# Minibinder design against 4-carboxymuconolactone decarboxylase

Target sequence: MSKTPLDGEQVRREVMGDAYVDRALGNTTAFTQPLQDYLNEHAWGGVWNREGLERKTRSLITLAALTALKCPQELKGHVRGALNNGCTVEEIRETLLHCAAYAGAPAAIDAFRAAQEIIDEYQQKS

Starting binder sequence: SDDDDLTEEERARYRREMEAYLRRLRRLAARLGPLARGGSPRVRRIYRYLQSVIRSLRRQLRRGEHLRNLAAKFRRKADYFEEALAEEEAQ

Here is the predicted structure of the unmutated complex.
């Protein structure tokens, strides 16, 4: 058993990448600091850090939730995280398509548009 | 978590404190590095994370904002990695 559990920032860096986390922490203000502390402790440290689901599976679930909530800015970040975390473009496509059936076509269309931007950027670097 | 009430002397003290913690973190990295080269995947993950934290804290210190809260973060990170290193050295 691990003696010292991973703290939330470590989990966040492993999933989303160092560059993403460096920007998030570097952009933090006095107004936003409590939100960043909450996200690191509870989302990353409390949920993402749990066994029971693989991290790539958690990424796909997150994309589905953000699609249903119509949060395209957060969706873009998590598409990068999903790719970083081992999800394929096909897995992302199928996840967003599934959302059309359950969260509605307009939400899925917005999610596809946002995801396409990130996938295009990712493929340009290859 | 508000720097508006800090005097320049208090700001300088927080900066010196954070620089001292950063030196501690660098010394921990120097000790952890050999263990990571010969160690388990867990040790290598901790070492990579420590290097990332050092880089991130240096950038935040250069910005010079939120010093009271930032100093508390430096302390928590130093304590975390000291405990992690002690666990690895006891193995």

None of these binders was made or assayed, so every structure and binding effect described is a prediction.

## Round 1

The change p.Asn69Val gave a better predicted binder than the starting design and became the reference. Asn69, in binder helix 3, had made no lasting contact, whereas valine rested against target Gln33. A small nonpolar group probably covers this spot at less cost than an amide, which must shed water. Binder His66 lost its contact with target Ala30.

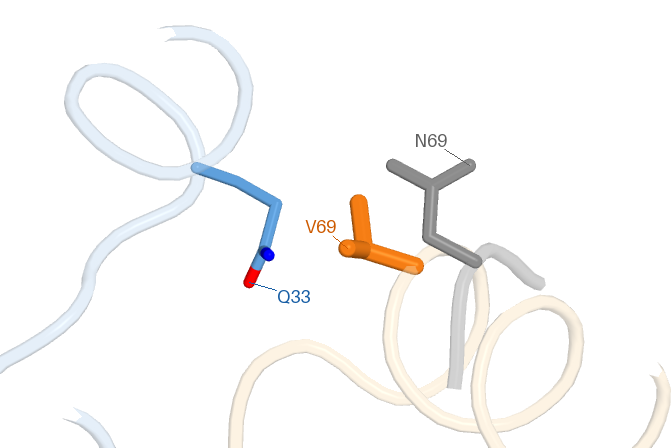
p.Asn69Val beside target Gln33, with the old side chain gray, the new one orange and target residues blue. Throughout, dashed lines are the polar contacts of just the one model drawn; some don't hold up in repeat predictions, and the text doesn't count them.

## Round 2

Together, p.Asp2Ile + p.Tyr80Asn + p.Gln91Trp were computed to be highly unfavorable and were dropped. The variant could not be placed reliably on the target. Binder Asp2 and Gln91, near the chain ends, had only grazed it, but Tyr80 in helix 3 had lain against target Asp7 and hydrogen-bonded to its backbone. Asparagine may be too short to reach, though that change was not isolated.

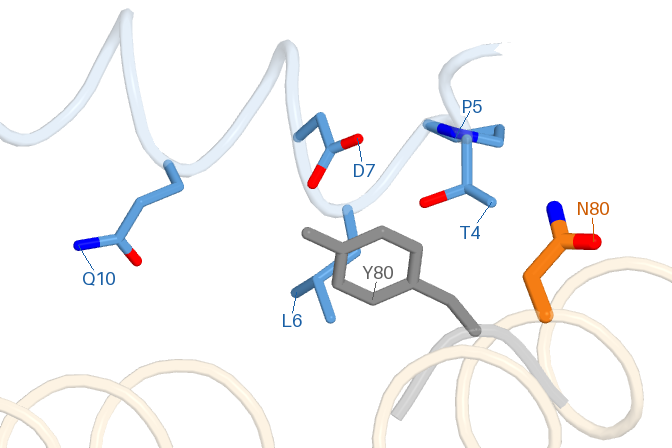
p.Tyr80Asn with target residues Thr4 to Asp7 and Gln10.

## Round 3

The set p.Arg42Gln + p.Ser56Lys + p.Arg59Asn + p.Tyr80Val was far inferior by the score, and the reference stood. No dependable binding mode emerged. The changes removed three hydrogen-bonding side chains: binder Arg42 had bonded to the target's Thr4 backbone, Arg59 had formed a salt bridge with target Asp22, and Tyr80 had held target Asp7. Lysine at 56 also put a positive charge near target Arg13. Any of these could have contributed.

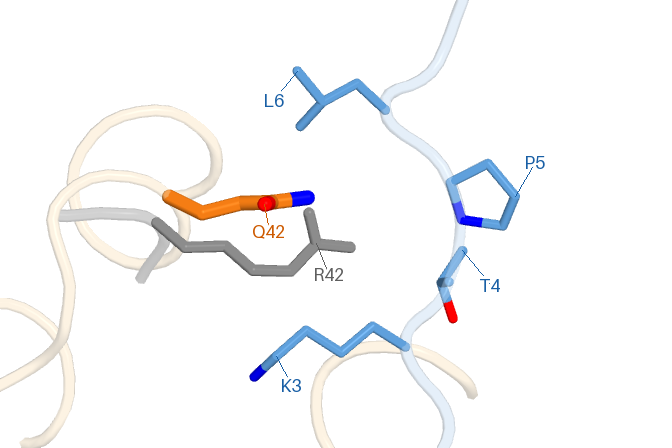
p.Arg42Gln near target Lys3 to Leu6, with the variant superposed on the reference pose.

## Round 4

On its own, p.His66Asn was predicted to be neutral and was not kept. This binder loop residue traded contact with target Thr29 for Ala30. Binder Arg63 and Gln91 gained hydrogen bonds while Arg55 lost a salt bridge to target Asp18, so gains and losses may have cancelled.

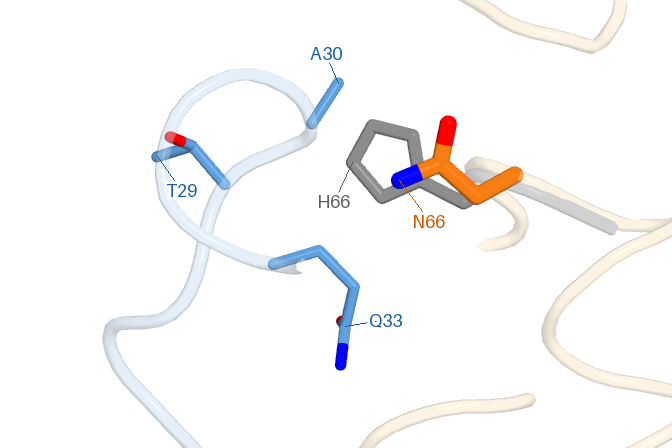
p.His66Asn near target Thr29, Ala30 and Gln33, with the old binder superposed on the new pose.

## Round 5

With p.Asp2Glu + p.Arg59Leu + p.Tyr80Gln, the design was a better predicted binder and became the reference. Neither binder Glu2 nor Leu59 made lasting contact, so the salt bridge from position 59 to target Asp22 was evidently dispensable. Gln80, longer than asparagine and polar unlike valine, hydrogen-bonded to target Asp7. Binder Tyr49, Phe81 and Ala84 also closed around target Leu6, and that nonpolar burial may explain the gain.

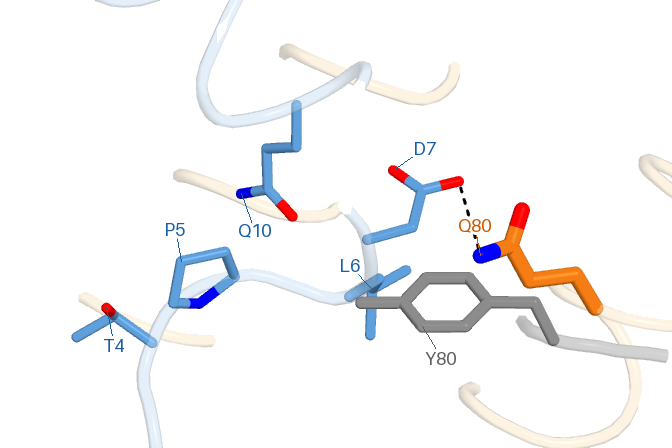
p.Tyr80Gln with target residues Thr4 to Asp7 and Gln10.

## Round 6

The combination p.Arg42Gln + p.Tyr49Phe + p.Ser56Arg was predicted to be strongly deleterious and was discarded. Its position on the target was uncertain. Tyr49, in binder helix 2, had touched target Leu6, Asp7, Glu9, Gln10 and Arg13, and phenylalanine lacks the hydroxyl for its hydrogen bond to Asp7. Binder Ser56 had bonded to target Arg13, which an arginine could repel, and Arg42 to the target's Thr4 backbone. These effects could not be separated.

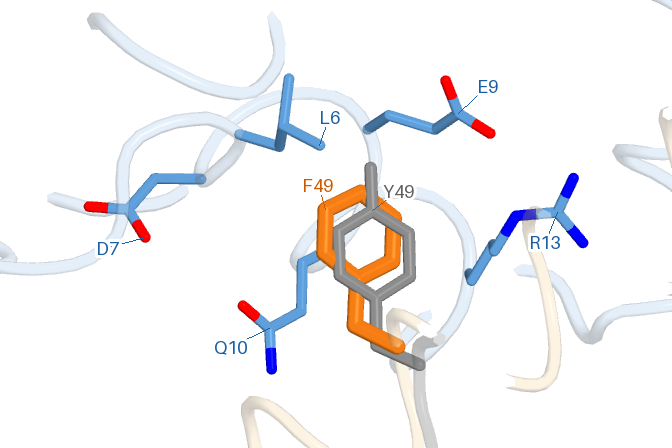
p.Tyr49Phe among target Leu6, Asp7, Glu9, Gln10 and Arg13.

## Round 7

The change p.Lys73His yielded a much better predicted binder, which became the reference. Lys73, in binder helix 3, had merely brushed target Leu25 and Gln33. Histidine hydrogen-bonded to target Glu9 and leaned on Leu25, suggesting that a compact polar ring suits a site with both acidic and nonpolar neighbors. Binder Leu59 and Gln60 also engaged target Asp22, and Arg45 reached the target's Lys3 backbone, while binder Ser52 and His66 each lost a contact.

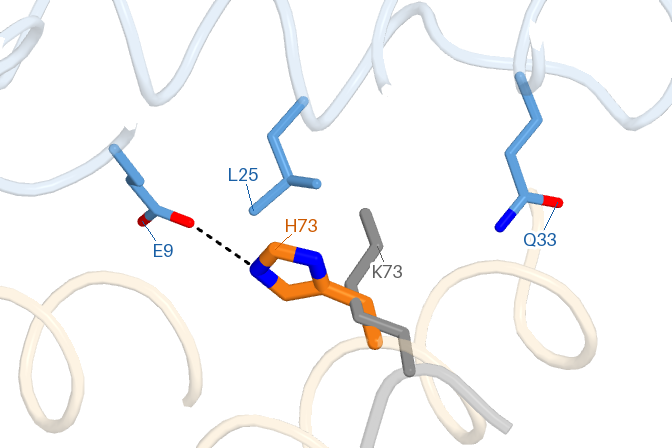
p.Lys73His with target Glu9, Leu25 and Gln33.

## Round 8

A much poorer predicted binder came from p.Arg55Met + p.Gln60Asn + p.Ala84Thr + p.Gln91Lys, and none was kept. The model found no trustworthy arrangement for the complex. Binder Arg55 had formed salt bridges with target Asp18 and Asp22, which methionine cannot do. That loss is a plausible cause, but shortening binder Gln60, bonded to the target's Asp22 backbone, or enlarging Ala84 against target Leu6 could also matter.

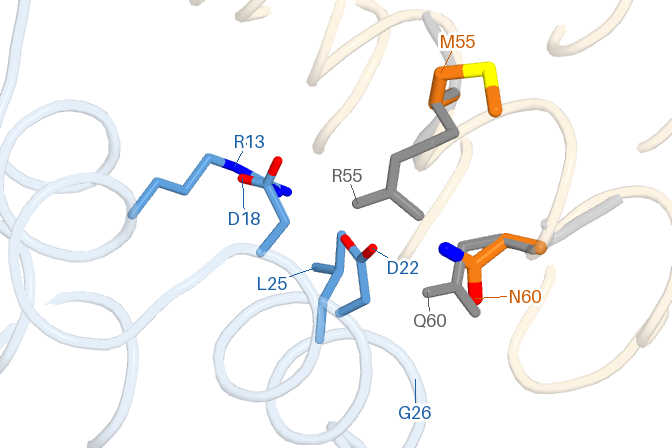
p.Gln60Asn and p.Arg55Met near target Arg13, Asp18, Asp22, Leu25 and Gly26, with the variant superposed on the reference pose.

## Round 9

The set p.Arg26Glu + p.Arg42Ala + p.Gln60Phe + p.His66Asn was computed to be favorable and became the reference. Phe60, in binder helix 2, exchanged a backbone hydrogen bond for broad contact with target Asp22, Leu25 and Gly26. Binder Asn66 bonded to the target backbone at Leu25, Gly26 and Thr28, a job well suited to an amide. It had been neutral alone, so any benefit probably depended on its new surroundings.

Binder Ala42 touched target Met1 where arginine had touched Ser2, and Glu26 stayed off the interface. Binder Glu2 also reached target Thr29 and Ala30.

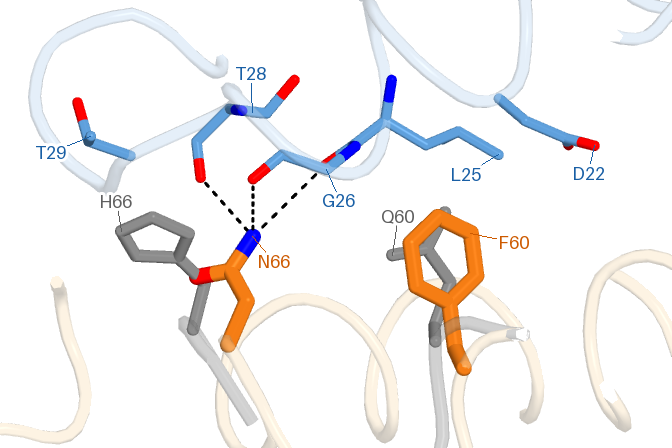
p.Gln60Phe and p.His66Asn with target Asp22, Leu25, Gly26, Thr28 and Thr29.

## Round 10

The variant p.Ser56Ile + p.Phe81Met + p.Glu88Ala was inferior by the score and was set aside. Binder Ser56 had hydrogen-bonded to target Arg13 and Asp22, whereas isoleucine only pressed against Asp22, and binder Leu59 and Phe60 lost contact with that residue. Binder Met81 still met target Leu6, but Ala88 gave up a bond to the target's Met1 backbone. The lost polar contacts may account for the decline.

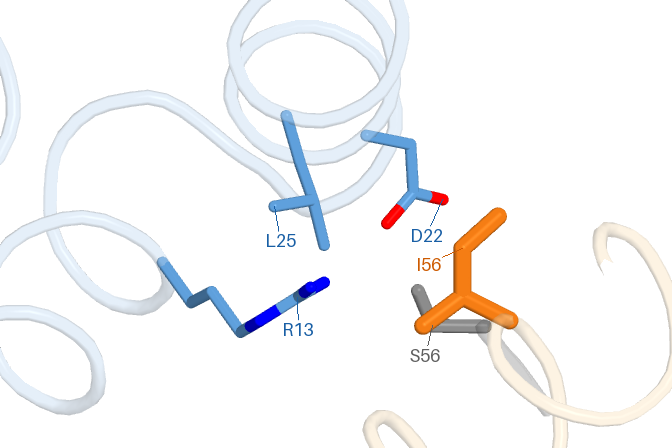
p.Ser56Ile with target Arg13, Asp22 and Leu25.

## Round 11

Jointly, p.Glu2Gly + p.Leu59Phe + p.Phe60Tyr were predicted to be deleterious, leaving the reference unchanged. Binder Gly2 and Phe59 made no lasting contact. Tyr60 added hydrogen bonds to the target backbone at Asp22 and Gly26, but binder Ser56 lost its bond to target Arg13, and Asn66 its bond to target Leu25. The new bonds apparently did not compensate.

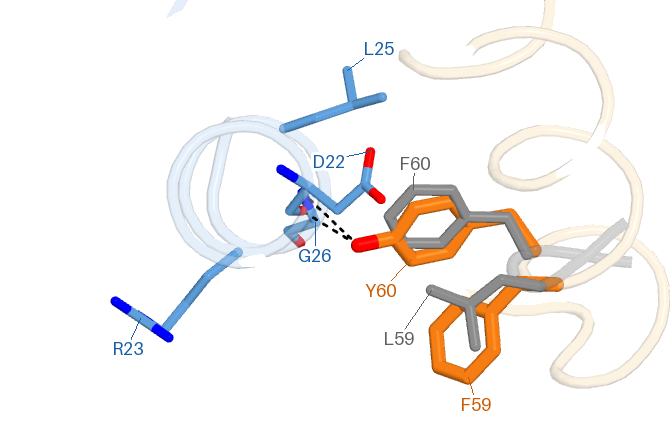
p.Phe60Tyr and p.Leu59Phe near target Asp22, Arg23, Leu25 and Gly26.

## Round 12

The change p.Ser52Ala made no appreciable difference by the score and was not adopted. Serine, in binder helix 2, had hydrogen-bonded to target Asp18, which alanine only skimmed. That bond seems to have been worth little, or was offset by alanine's preference for helices.

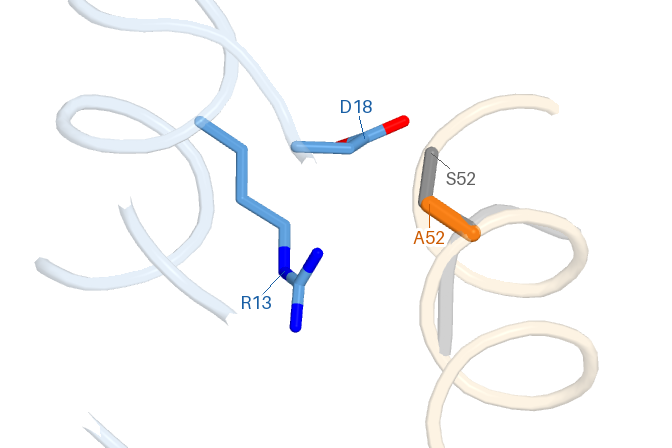
p.Ser52Ala beside target Arg13 and Asp18.

## Round 13

The set p.Glu2Arg + p.Val43Tyr + p.Glu88Asp was computed to be neutral, so the reference remained. Binder Tyr43 and Asp88 preserved their predecessors' contacts with target Met1. Binder Arg2 lost those with target Thr29 and Ala30, suggesting that the binder's N-terminal loop contributed little.

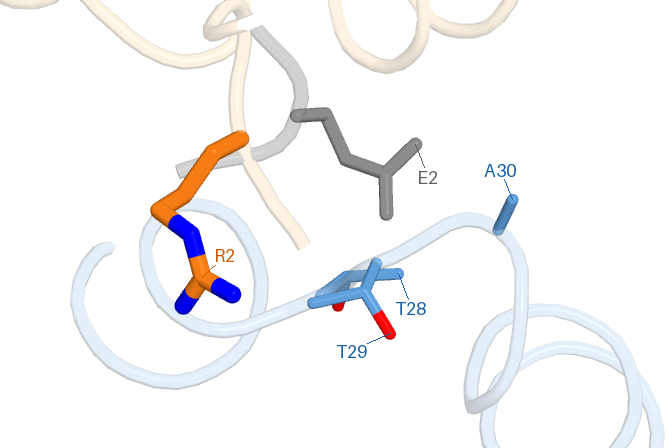
p.Glu2Arg near target Thr28, Thr29 and Ala30.

## Round 14

The design with p.Leu32Ile + p.Ser52Lys + p.Leu70Arg + p.Phe81Met was a far poorer predicted binder and was rejected. Binder Arg70, in helix 3, bonded to the target backbone at Leu25, Gly26 and Thr28, and Asn66 lost those same bonds. A bulky charged group thus seems to have displaced a well-fitted amide. Binder Lys52 formed a salt bridge with target Asp18 but lay against the like-charged Arg13. Binder Ile32 made no lasting contact, and Met81 stayed on target Leu6.

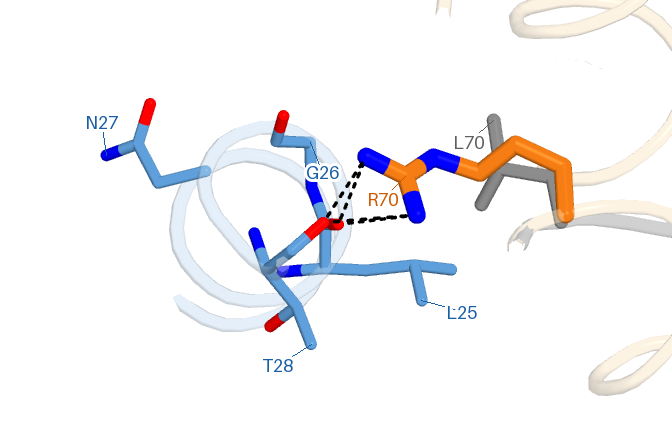
p.Leu70Arg along target residues Leu25 to Thr28.

## Round 15

The changes p.Glu2Tyr + p.Leu70Ala + p.Arg76Ala + p.Phe81Trp were computed to be unfavorable and were not retained. Binder Ala70 no longer reached target Leu25, Trp81 lost target Leu6, and Gln80 lost its bond to target Asp7. Poorer coverage of the two leucines is a likely explanation. Binder Tyr2 shifted to target Asn27 and Thr29, while Ala76 gave up only a faint contact with target Gln33.

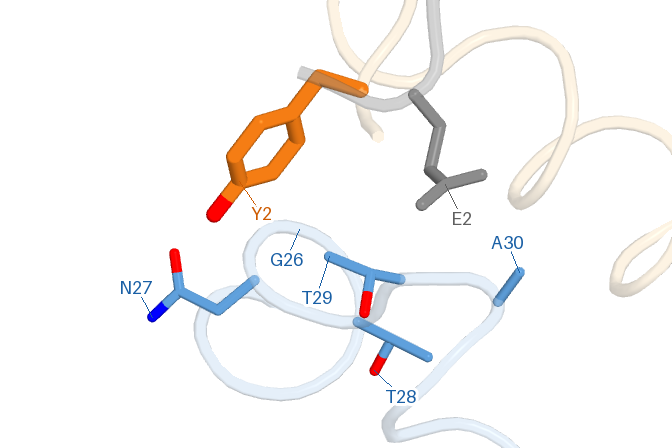
p.Glu2Tyr beside target residues Gly26 to Ala30.

## Round 16

No real effect was predicted for p.Leu85Phe, which was left out. Leucine, in binder helix 3, had scarcely reached target Met1, and the larger ring found no steady partner.

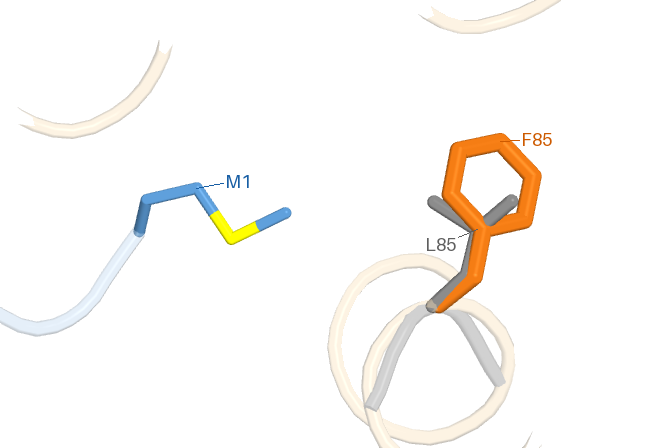
p.Leu85Phe near target Met1.

## Round 17

By the score, p.Leu59His was level with the reference, which was kept. Leucine, in binder helix 2, had rested on target Asp22, whereas histidine made no lasting contact. That nonpolar contact with an acidic residue probably added little.

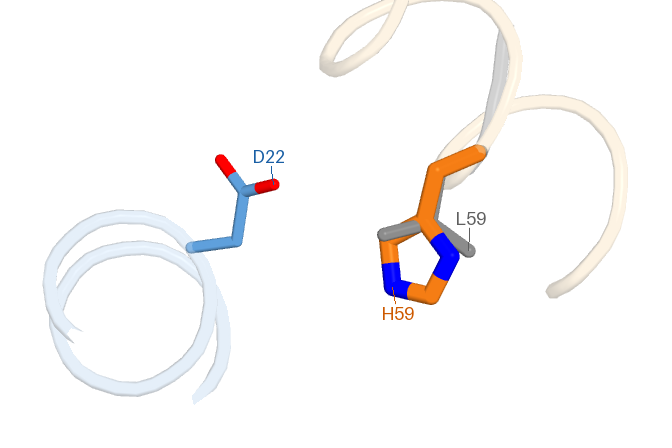
p.Leu59His near target Asp22.

## Round 18

The combination p.Glu2Asp + p.Phe60Asn + p.Val69Asn + p.Gln80Phe was predicted to be severely deleterious and was dropped. Binder Asn60 and Asn69 only skimmed the stretch around target Leu25 to Thr29 that phenylalanine and valine had covered, consistent with round 1. Binder Phe80 touched target Pro5 and Asp7 without a hydrogen bond, and Tyr49 and Phe81 came away from target Leu6. Binder Asp2 merely touched target Ala30. Both nonpolar patches appear to have loosened.

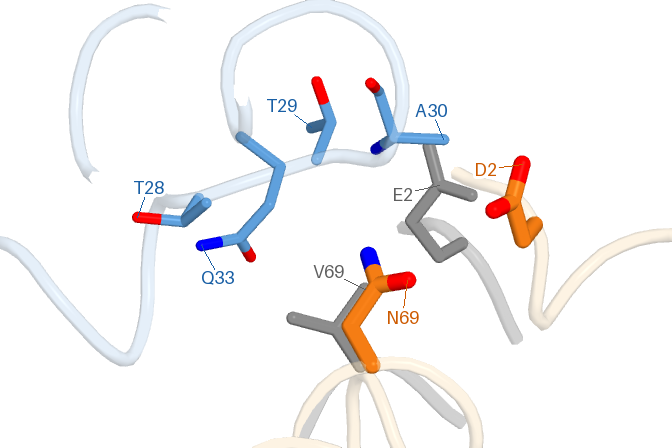
p.Glu2Asp and p.Val69Asn near target Thr28, Thr29, Ala30 and Gln33.

## Final design

The best design was the reference from round 9, which also carried the changes from rounds 1, 5 and 7. It was a far better predicted binder than the start, with a confidently modelled interface.

Final binder sequence: SEDDDLTEEERARYRREMEAYLRRLERLAARLGPLARGGSPAVRRIYRYLQSVIRSLRLFLRRGENLRVLAAHFRRKADQFEEALAEEEAQ

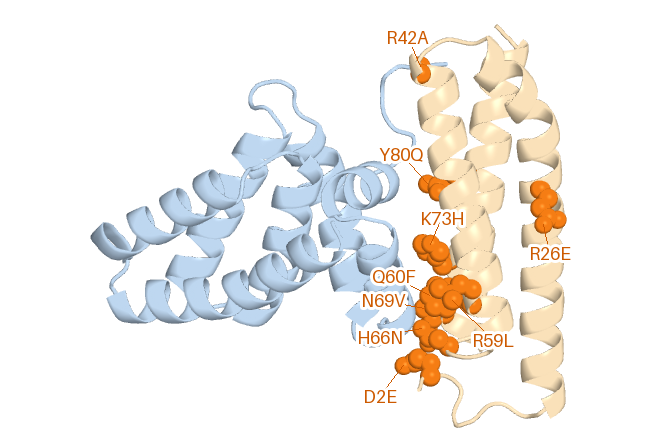
The final complex, with the target pale blue, the binder pale orange and side chains that differ from the start as orange spheres.

## What the predictions favor

The predictions favored covering two target leucines and satisfying the polar groups around them. Target Leu6 was enclosed by binder Ile46, Tyr49, Gln80 and Phe81, with Tyr49 and Gln80 also hydrogen-bonding to target Asp7. Target Leu25 was covered by binder Phe60, Leu70 and His73. The best-supported individual choices were a polar ring at binder position 73, reaching target Glu9, and a small nonpolar residue at 69.

The final model also paired binder Lys77 with target Asp7 and Glu9, Arg55 with target Asp18, and Arg45 with target Glu14. A small hydroxyl at binder position 56 bridged target Arg13 and Asp22, and an amide at 66 bonded to the target backbone from Leu25 to Thr28.

Binder positions 2, 43, 52, 59, 85 and 88 each tolerated at least one substitution. Changes to avoid, judged only from combined variants, were larger residues at 56, arginine or alanine at 70, asparagine at 60, replacement of Tyr49, Arg55 or Phe81, and a short or nonpolar side chain at 80.